# Nanobody variants against a beta-lactamase-like protein

Target, a beta-lactamase-like protein from Pseudomonadota: MERLLVTHGHVDHVGAVATLQRRLGLPVEGPHQDDAFWIEAVADQARHFGLDEGEPFTPTRWLVHGDTVTVGEETLDVLHCPGHTPGHVVYFSPSRRLALVGDVLFRGSVGRTDFPRSNHAQLLASIRDRLMPLGDDVAFIPGHGPGSTLGEERASNPFLGPHF

Starting nanobody, numbered sequentially: DVQLVESGGGLVQPGGSLRLSCAASGFTFSSYDMGWFRQAPGKEREFIGGIFVLSGSTYYAVSVKGRFTISRDNSKNTLYLQMNSLRPEDTAVYYCAARKPTPYAPLTDFAYWGQGTLVTVSS

Structure prediction before any mutation:
């Protein structure tokens, strides 16, 4: 395990990051700094939702749109895709045509936008303006559930509408 | 045992309205997320909309937004779907669904399902 990649600051995605960073000494990449408040509140998130304890951490590097991260021989493009959280990032592999989208996009759904500093219109704009231009052939791995392709979701996702 | 029983389906003309009900039992109704799905003949089941406990927010599929309204009555353990401006493409079996609130799962990920009620929109 070479490094940790974080898409956003919700406790179900970052709850173990502080422990892994401390015990393994691994670099932590991301998310965007606009999620710092979520990461600082991770213990409160865990208590509020009845989840296991989480612990705040500081990423080795905050990421911005247009950054790259190298993992082994793969170089991933970083896309800032706010809406589910303000600091949500996506990691895209041009060589594999594969995106790690966290909680931005799901097969047949999109991320929830009813949390603090969420924004549904912003989430849809991120998908339209930053994900969909990557190409219909791009497969994605979401934070929950099965993967899909950007093209399949453009055609059939109930939240994206016919002009996507 | 969780039970969800839909009712109120039937034949309605285009442009008409219909109200579906879902009677829930076997769980604390006010603490579960609730949703409506439909399945048209020859198609996969699709999300129509949901009402979510943690925020009180409602979400709708683009195909029904502005025409359909989801509401719940916790005193009657009943979920409602008000369908207005009905179109032939709204013809489907309509399903009520429920789940325990999860903070981060997809909007459409539900665990418990009713048997469905048929809505036919036809002249």
């Amino acid at each position: 395990m070479e490094r940790l990649l974080v898409t956003h600051g919700h406790v179900d995605h970052v709850g173990a990051v502080a422990t892994l960073q401390r015990r393994l000494g691994l670099p932590v990449e991301g998310p965007h700094q606009d999620d710092a408040f979520w990461i600082e509140a991770v213990a409160d998130q865990a208590r509020h939702f009845g989840l296991d304890e989480g612990e705040p951490f500081t990423p080795t590097r905050w990421l911005v749109h247009g950054d790259t991260v190298t993992v082994g021989e793969e170089t991933l493009d970083v896309l800032h895709c706010p809406g589910h959280t303000p600091g949500h990032v996506v990691y895209f592999s041009p060589s594999r045509r594969l995106a790690l989208v966290g909680d931005v996009l799901f097969r047949g759904s999109v991320g929830r936008t009813d949390f603090p500093r969420s924004n549904h219109a912003q989430l849809l704009a991120s998908i339209r303006d930053r994900l969909m231009p990557l190409g219909d052939d791009v497969a994605f791995i979401p934070g929950h559930g099965p993967g899909s392709t950007l093209g399949e979701e453009r055609a059939s996702n109930p939240f994206l509408g016919p002009h996507f | 045992d969780v039970q969800l029983v839909e009712s109120g389906g039937g034949l309605v003309q285009p442009g008409g309205s219909l109200r579906l009900s879902c009677a829930a039992s076997g769980f604390t109704f006010s603490s579960y997320d609730m949703g409506w799905f439909r399945q048209a003949p020859g198609k996969e089941r699709e999300f129509i909309g949901g009402i979510f406990v943690l925020s009180g927010s409602t979400y709708y599929a683009v195909s029904v937004k502005g025409r359909f309204t989801i509401s719940r009555d916790n005193s009657k353990n009943t979920l409602y779907l008000q369908m207005n401006s009905l179109r032939p493409e709204d013809t489907a079996v309509y399903y009520c669904a429920a789940r325990k609130p999860t903070p981060y799962a997809p909007l459409t990920d539900f665990a418990y399902w009713g048997q469905g009620t048929l809505v036919t929109v036809s002249s």

All structures and binding outcomes here were predicted by computation, and none was measured.

## Round 1

The predicted effect of p.Tyr104Trp on binding was neutral. In CDR3, Tyr104 had packed against target His10, Asp12, Phe49 and Phe115 and hydrogen-bonded to Gln45. Tryptophan lost that bond but lay against target Asp12, Phe49, Leu51 and His144, apparently an even trade. The starting design was kept.

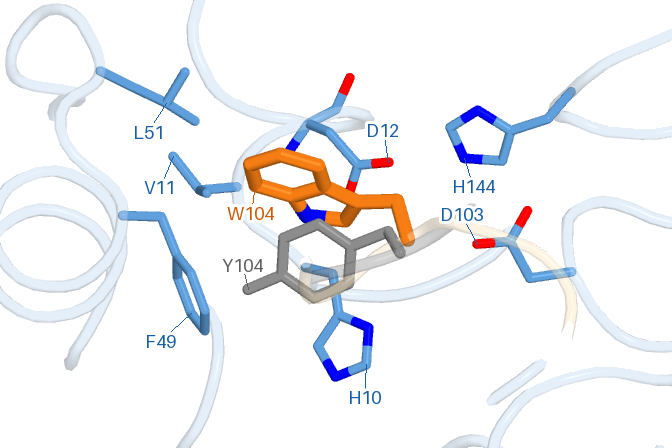
Replacement p.Tyr104Trp, with the old side chain gray, the new one orange, and target residues including Asp12, Phe49 and His144 blue. Each close-up shows one of several predicted models, with close polar atoms joined by dashes; some don't hold up in repeat predictions, and the text doesn't count them.

## Round 2

Against the best design so far, p.Pro106Gly + p.Thr108Gly was predicted to bind more weakly. In CDR3, Pro106 had rested on target Phe106 and His144, and Thr108 on target Ser109 and Phe159. The variant could not be placed reliably; two glycines plausibly removed packing surface and loosened the loop.

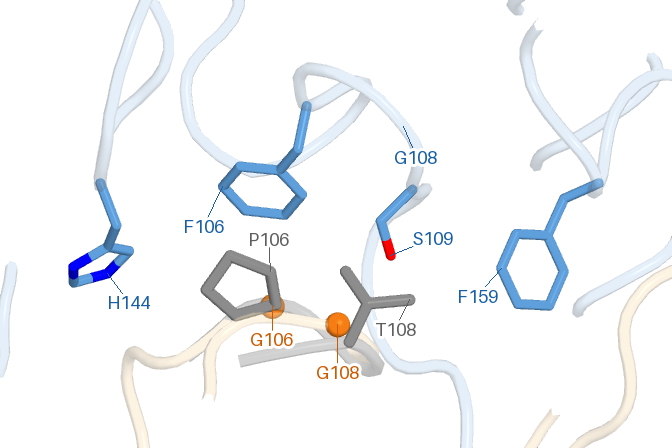
Replacements p.Pro106Gly + p.Thr108Gly near target Phe106, Ser109 and Phe159.

## Round 3

Predicted affinity for p.Leu107Glu + p.Thr108His showed no real departure from the best design so far, which was kept. Glu107 gave up leucine's packing against target Arg112 and Phe159, while His108 settled on target Phe106. New contacts elsewhere, including binder Phe52 against target Arg112 and Asp114, may have compensated.

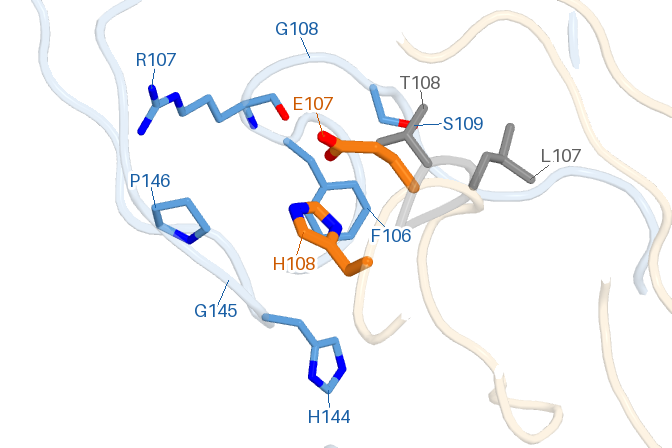
Replacements p.Leu107Glu + p.Thr108His near target Phe106, Arg107 and Ser109.

## Round 4

Following p.Ser57Gly + p.Arg99Pro + p.Tyr104Ser, predicted binding was far worse than for the best design so far. Binder Ser57 (CDR2) had grazed target Asp114, Arg99 (CDR3) had sat near the like charge of target Arg112, and Tyr104 had packed broadly. With no dependable model of the complex, the loss could not be assigned to any one replacement.

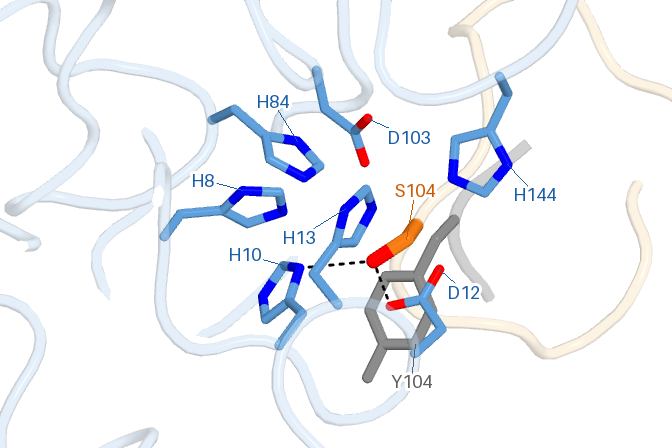
Replacement p.Tyr104Ser near target His10, Asp12 and His144.

## Round 5

With the binder carrying p.Ser55Arg + p.Tyr59Arg, affinity was expected to fall far below that of the best design so far. Both CDR2 residues had hydrogen-bonded to target Asp114, and Tyr59 also contacted target Thr113 and His120. No reliable pose emerged. Although arginine complements aspartate in charge, two such long side chains may not have fitted here.

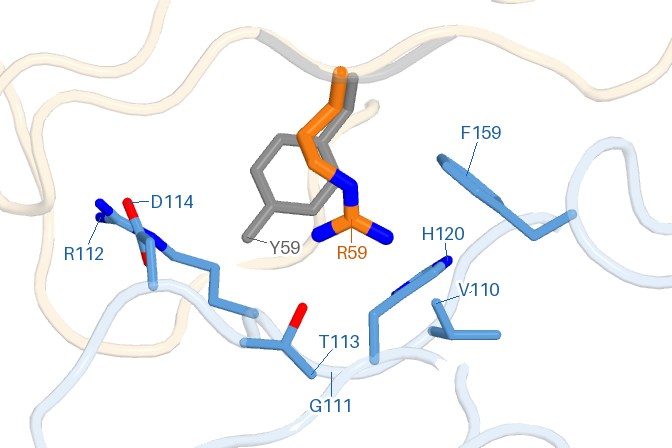
Replacement p.Tyr59Arg, overlaid on the earlier pose, near target Thr113, Asp114 and His120.

## Round 6

The computed effect of p.Ser57Glu + p.Tyr59Ala + p.Thr108Asp on binding was negative, and the variant's placement was uncertain. Alanine removed the ring that had met target Asp114 and His120. Glu57 may have repelled target Asp114, and Asp108 put a charge where threonine had touched target Phe159.

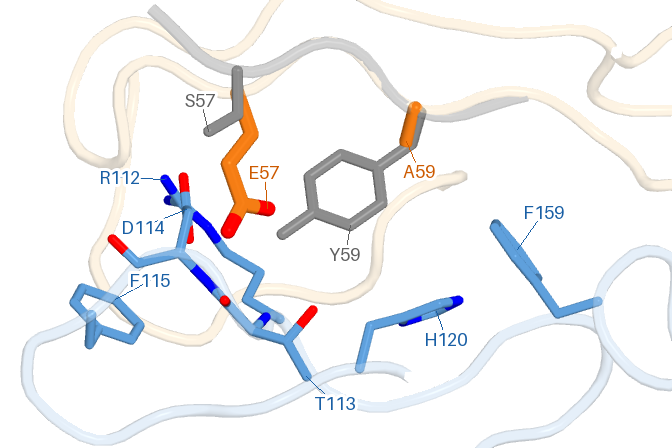
Replacements p.Ser57Glu + p.Tyr59Ala, overlaid on the earlier pose, near target Asp114 and His120.

## Round 7

Compared with the best design so far, p.Ser55Arg + p.Tyr59Thr + p.Pro106Thr was predicted to be far weaker. The original residues had held two patches, around target Asp114 and target Phe106. Disturbing both could explain the decline, though no trustworthy structure was available to check.

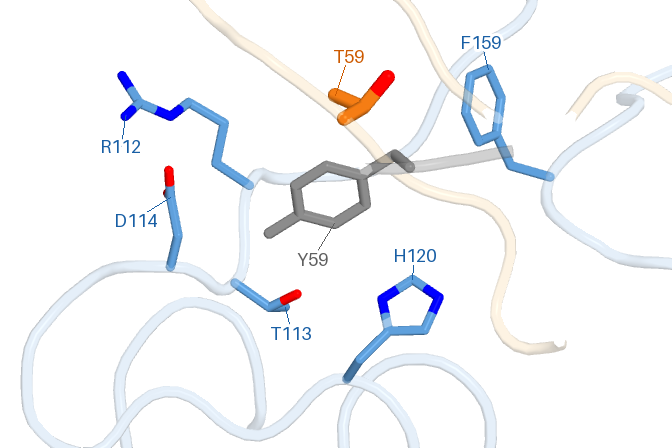
Replacement p.Tyr59Thr near target Thr113, Asp114 and His120.

## Round 8

Modelled affinity for p.Phe52Lys + p.Leu107Glu declined steeply from the best design so far, and the pose was unresolved. In CDR2, Phe52 had brushed target Arg112, which lysine might repel. Glu107 had been tolerated alongside His108 in round 3, so suspicion fell on the lysine or on this particular pairing.

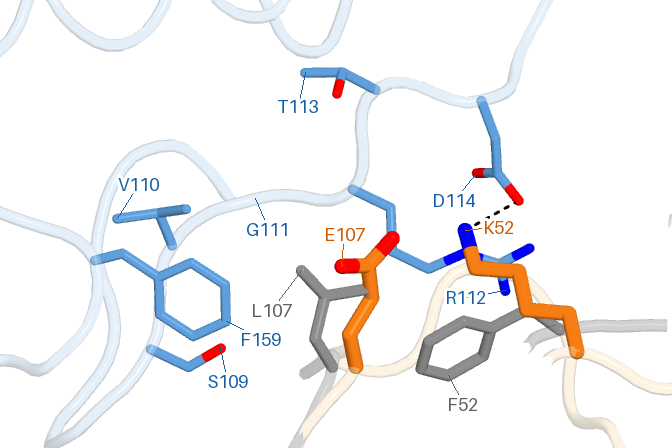
Replacements p.Phe52Lys + p.Leu107Glu near target Arg112, Asp114 and Phe159.

## Round 9

After p.Pro106Trp, the target was predicted to be bound less well than by the best design so far. Proline had fitted against target Phe106 and His144, whereas the tryptophan variant found no convincing placement. The site probably suited a compact ring that also restrained the backbone.

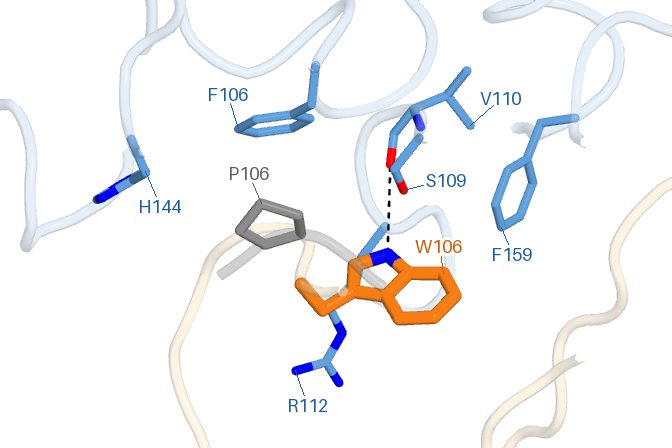
Replacement p.Pro106Trp near target Phe106 and His144.

## Round 10

With p.Phe29Ile + p.Pro106Gly + p.Thr108Gly, predicted affinity fell far below that of the best design so far, leaving no reliable pose. The glycines alone had cost less in round 2. Binder Phe29 (CDR1) had no consistent contact with the target, so contacts did not explain the extra loss.

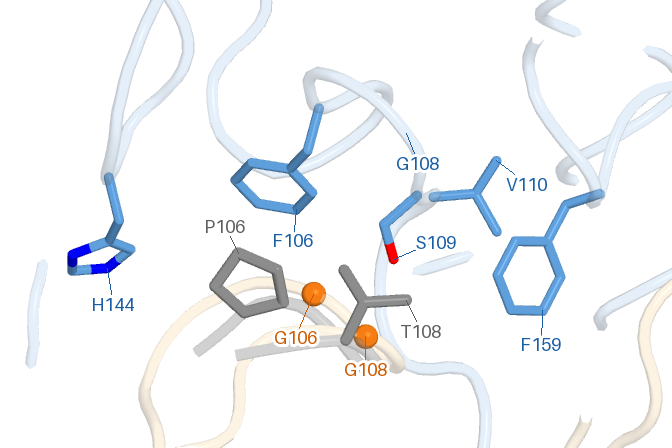
Replacements p.Pro106Gly + p.Thr108Gly near target Phe106, His144 and Phe159.

## Round 11

The predicted effect of p.Phe52Tyr + p.Ala105Gly on binding was positive. Where phenylalanine had only skimmed target Arg112 and Asp114, tyrosine packed against both and hydrogen-bonded to the Thr113 backbone, presumably through its added hydroxyl. Gly105 in CDR3, like alanine, made only light contact, while binder Leu107 gained a backbone bond to target Val110. Neither replacement was isolated, and both were carried forward.

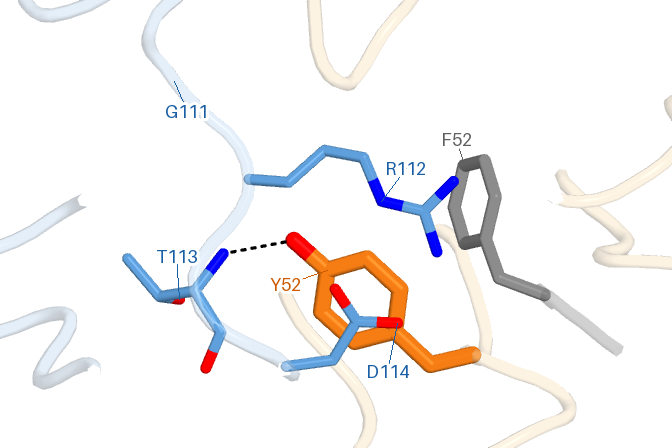
Replacement p.Phe52Tyr near target Arg112, Thr113 and Asp114.

## Round 12

Against the best design so far, p.Thr108Ala was predicted to bind more strongly. Alanine lost threonine's side-chain hydrogen bond to target Ser109 but kept the backbone bond and the packing against Phe159. Elsewhere, binder Glu44 gained a salt bridge to target Arg107, so the benefit may have come from wider readjustment. Ala108 was carried forward.

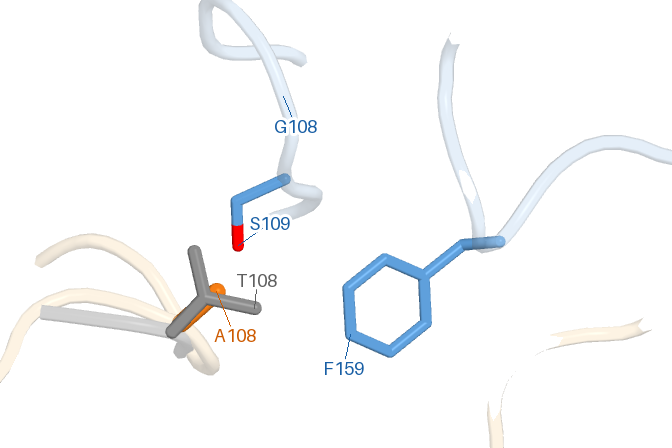
Replacement p.Thr108Ala near target Ser109 and Phe159.

## Round 13

Computed affinity for p.Gly105Trp declined from the best design so far. In that design, the Gly105 backbone hydrogen-bonded to target Asp103 and Arg112. Tryptophan made only glancing contacts, the binder shifted, and its Asp33 lost a salt bridge to target Arg112. The bulky ring probably prevented the loop's close approach.

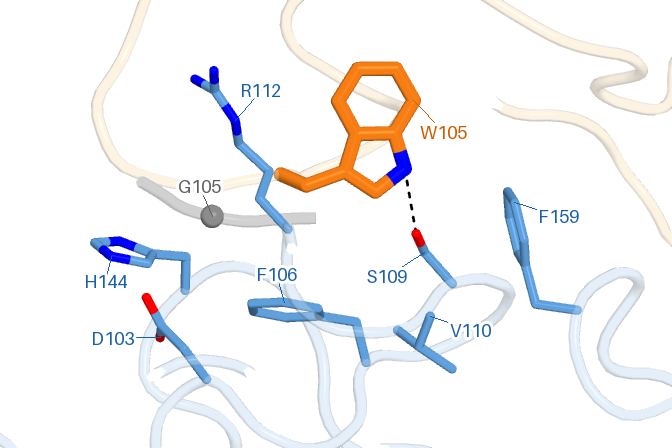
Replacement p.Gly105Trp near target Asp103, Phe106 and Arg112.

## Round 14

Following p.Ser55Glu + p.Tyr59Trp + p.Leu107Tyr, modelled binding was far worse than for the best design so far, with no credible pose. Glu55 may have repelled target Asp114. The larger rings may also have crowded target Thr113 and His120, beside binder position 59, and target Arg112 and Phe159, beside position 107.

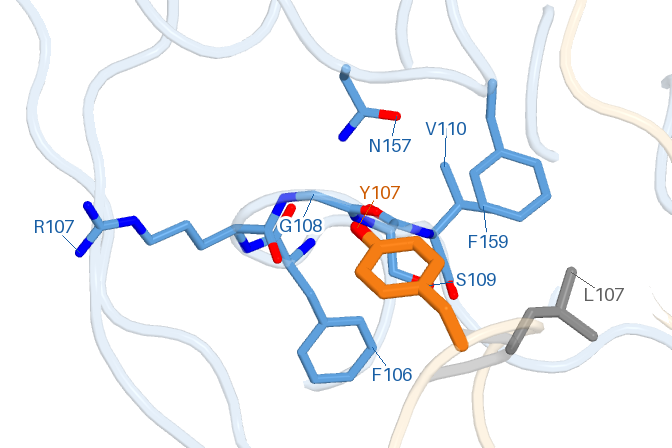
Replacement p.Leu107Tyr, overlaid on the earlier pose, near target Ser109, Val110 and Phe159.

## Round 15

With the binder carrying p.Pro101Leu, affinity was expected to drop far below that of the best design so far. This CDR3 proline had scarcely touched target Arg112, and the variant's placement was uncertain, so contacts offered no explanation. Proline may have served to hold the loop's shape.

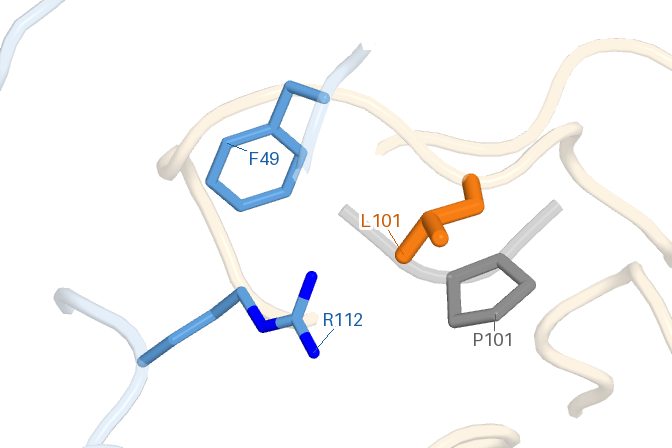
Replacement p.Pro101Leu near target Phe49 and Arg112.

## Round 16

The modelled effect of p.Tyr52Asp + p.Tyr59Glu on binding was strongly negative. In a shifted pose, Asp52 formed a salt bridge with target Arg112, but both new carboxylates lay near target Asp114, and Tyr59's contacts with target Thr113 and His120 disappeared. Repulsion and lost aromatic packing probably outweighed the new ion pair.

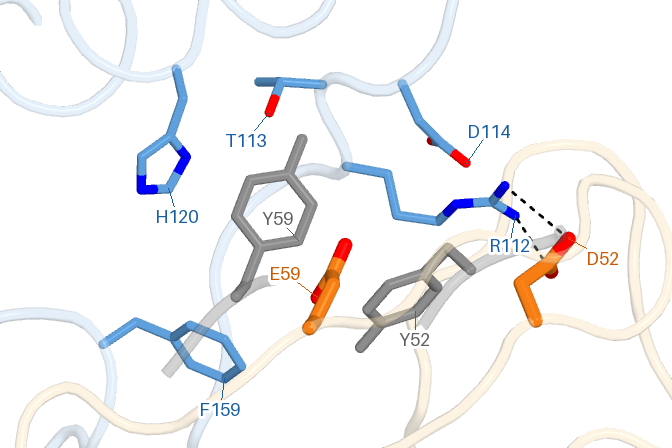
Replacements p.Tyr52Asp + p.Tyr59Glu near target Arg112, Asp114 and His120.

## Round 17

Relative to the best design so far, p.Arg99His + p.Pro101Leu was predicted to be far weaker. Histidine removed a like charge near target Arg112, but neither new residue held a contact. The binder moved, and its Asp33 and Thr102 lost their bonds to that arginine. Judging from round 15, Leu101 alone could have accounted for the decline.

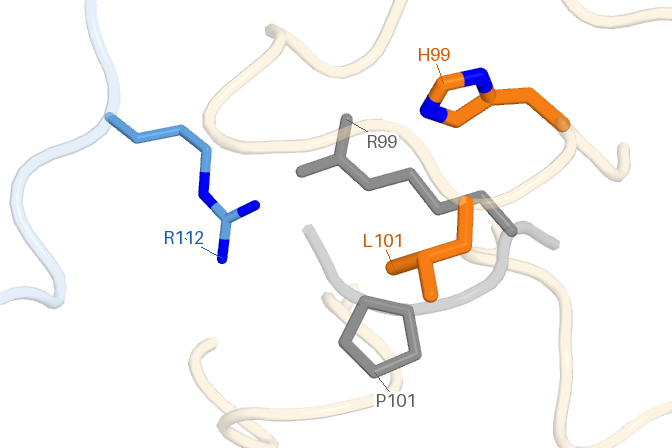
Replacements p.Arg99His + p.Pro101Leu near target Arg112.

## Round 18

Predicted affinity for p.Tyr104Ser + p.Leu107Ala + p.Ala108Thr improved on the best design so far. Ser104 exchanged broad aromatic packing for hydrogen bonds to target Asp12 and His144, polar partners suited to a small hydroxyl side chain. Ala107 lost leucine's packing but kept the backbone bonds to target Ser109 and Val110, and the restored Thr108 regained its side-chain bond to target Ser109. No single replacement could be credited, and all three were kept.

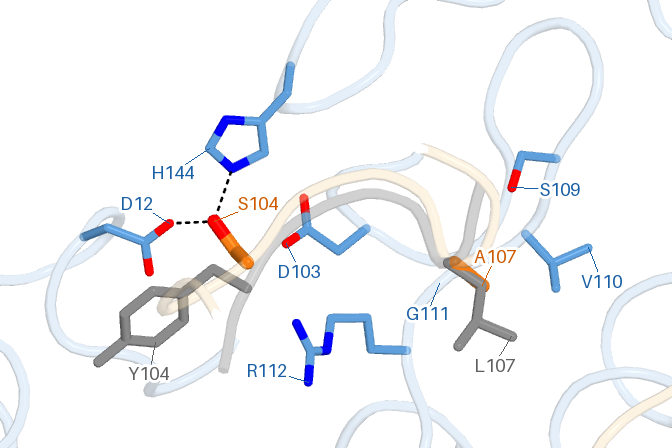
Replacements p.Tyr104Ser + p.Leu107Ala near target Asp12, Ser109, Val110 and His144.

## What the predictions favored

The best design overall differed from the start by p.Phe52Tyr + p.Tyr104Ser + p.Ala105Gly + p.Leu107Ala. It had a confidently modelled interface and far better predicted binding.

Final sequence: DVQLVESGGGLVQPGGSLRLSCAASGFTFSSYDMGWFRQAPGKEREFIGGIYVLSGSTYYAVSVKGRFTISRDNSKNTLYLQMNSLRPEDTAVYYCAARKPTPSGPATDFAYWGQGTLVTVSS

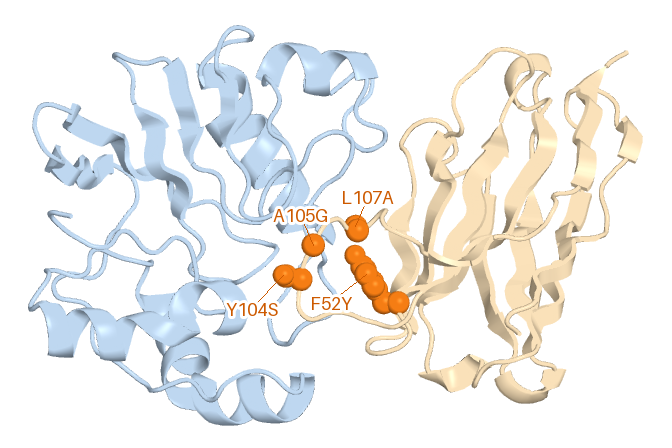
The final complex, with the target pale blue, the binder pale orange, and side chains differing from the start as orange spheres.

The predictions favored a compact CDR3 whose backbone could hydrogen-bond to target Ser109, Val110 and Arg112. That meant proline at binder positions 101 and 106, glycine at 105, and alanine or threonine at 108. Serine at 104 and alanine at 107 did well in combination, so neither position required a large side chain.

In CDR2, they favored tyrosine at 52 against target Arg112 and Asp114, a small serine at 55 beside Asp114, and tyrosine at 59 against target His120 and Phe159. Binder Asp33 paired with target Arg112, while framework Phe47, Ala61 and Val62 covered the target loop from Pro158 to Gly161.

They disfavored tryptophan at binder positions 105 or 106 and leucine at 101. On the evidence of combined replacements only, they also disfavored paired glycines at 106 and 108 and charged side chains at 52, 55 or 59, even with an opposite charge nearby on the target.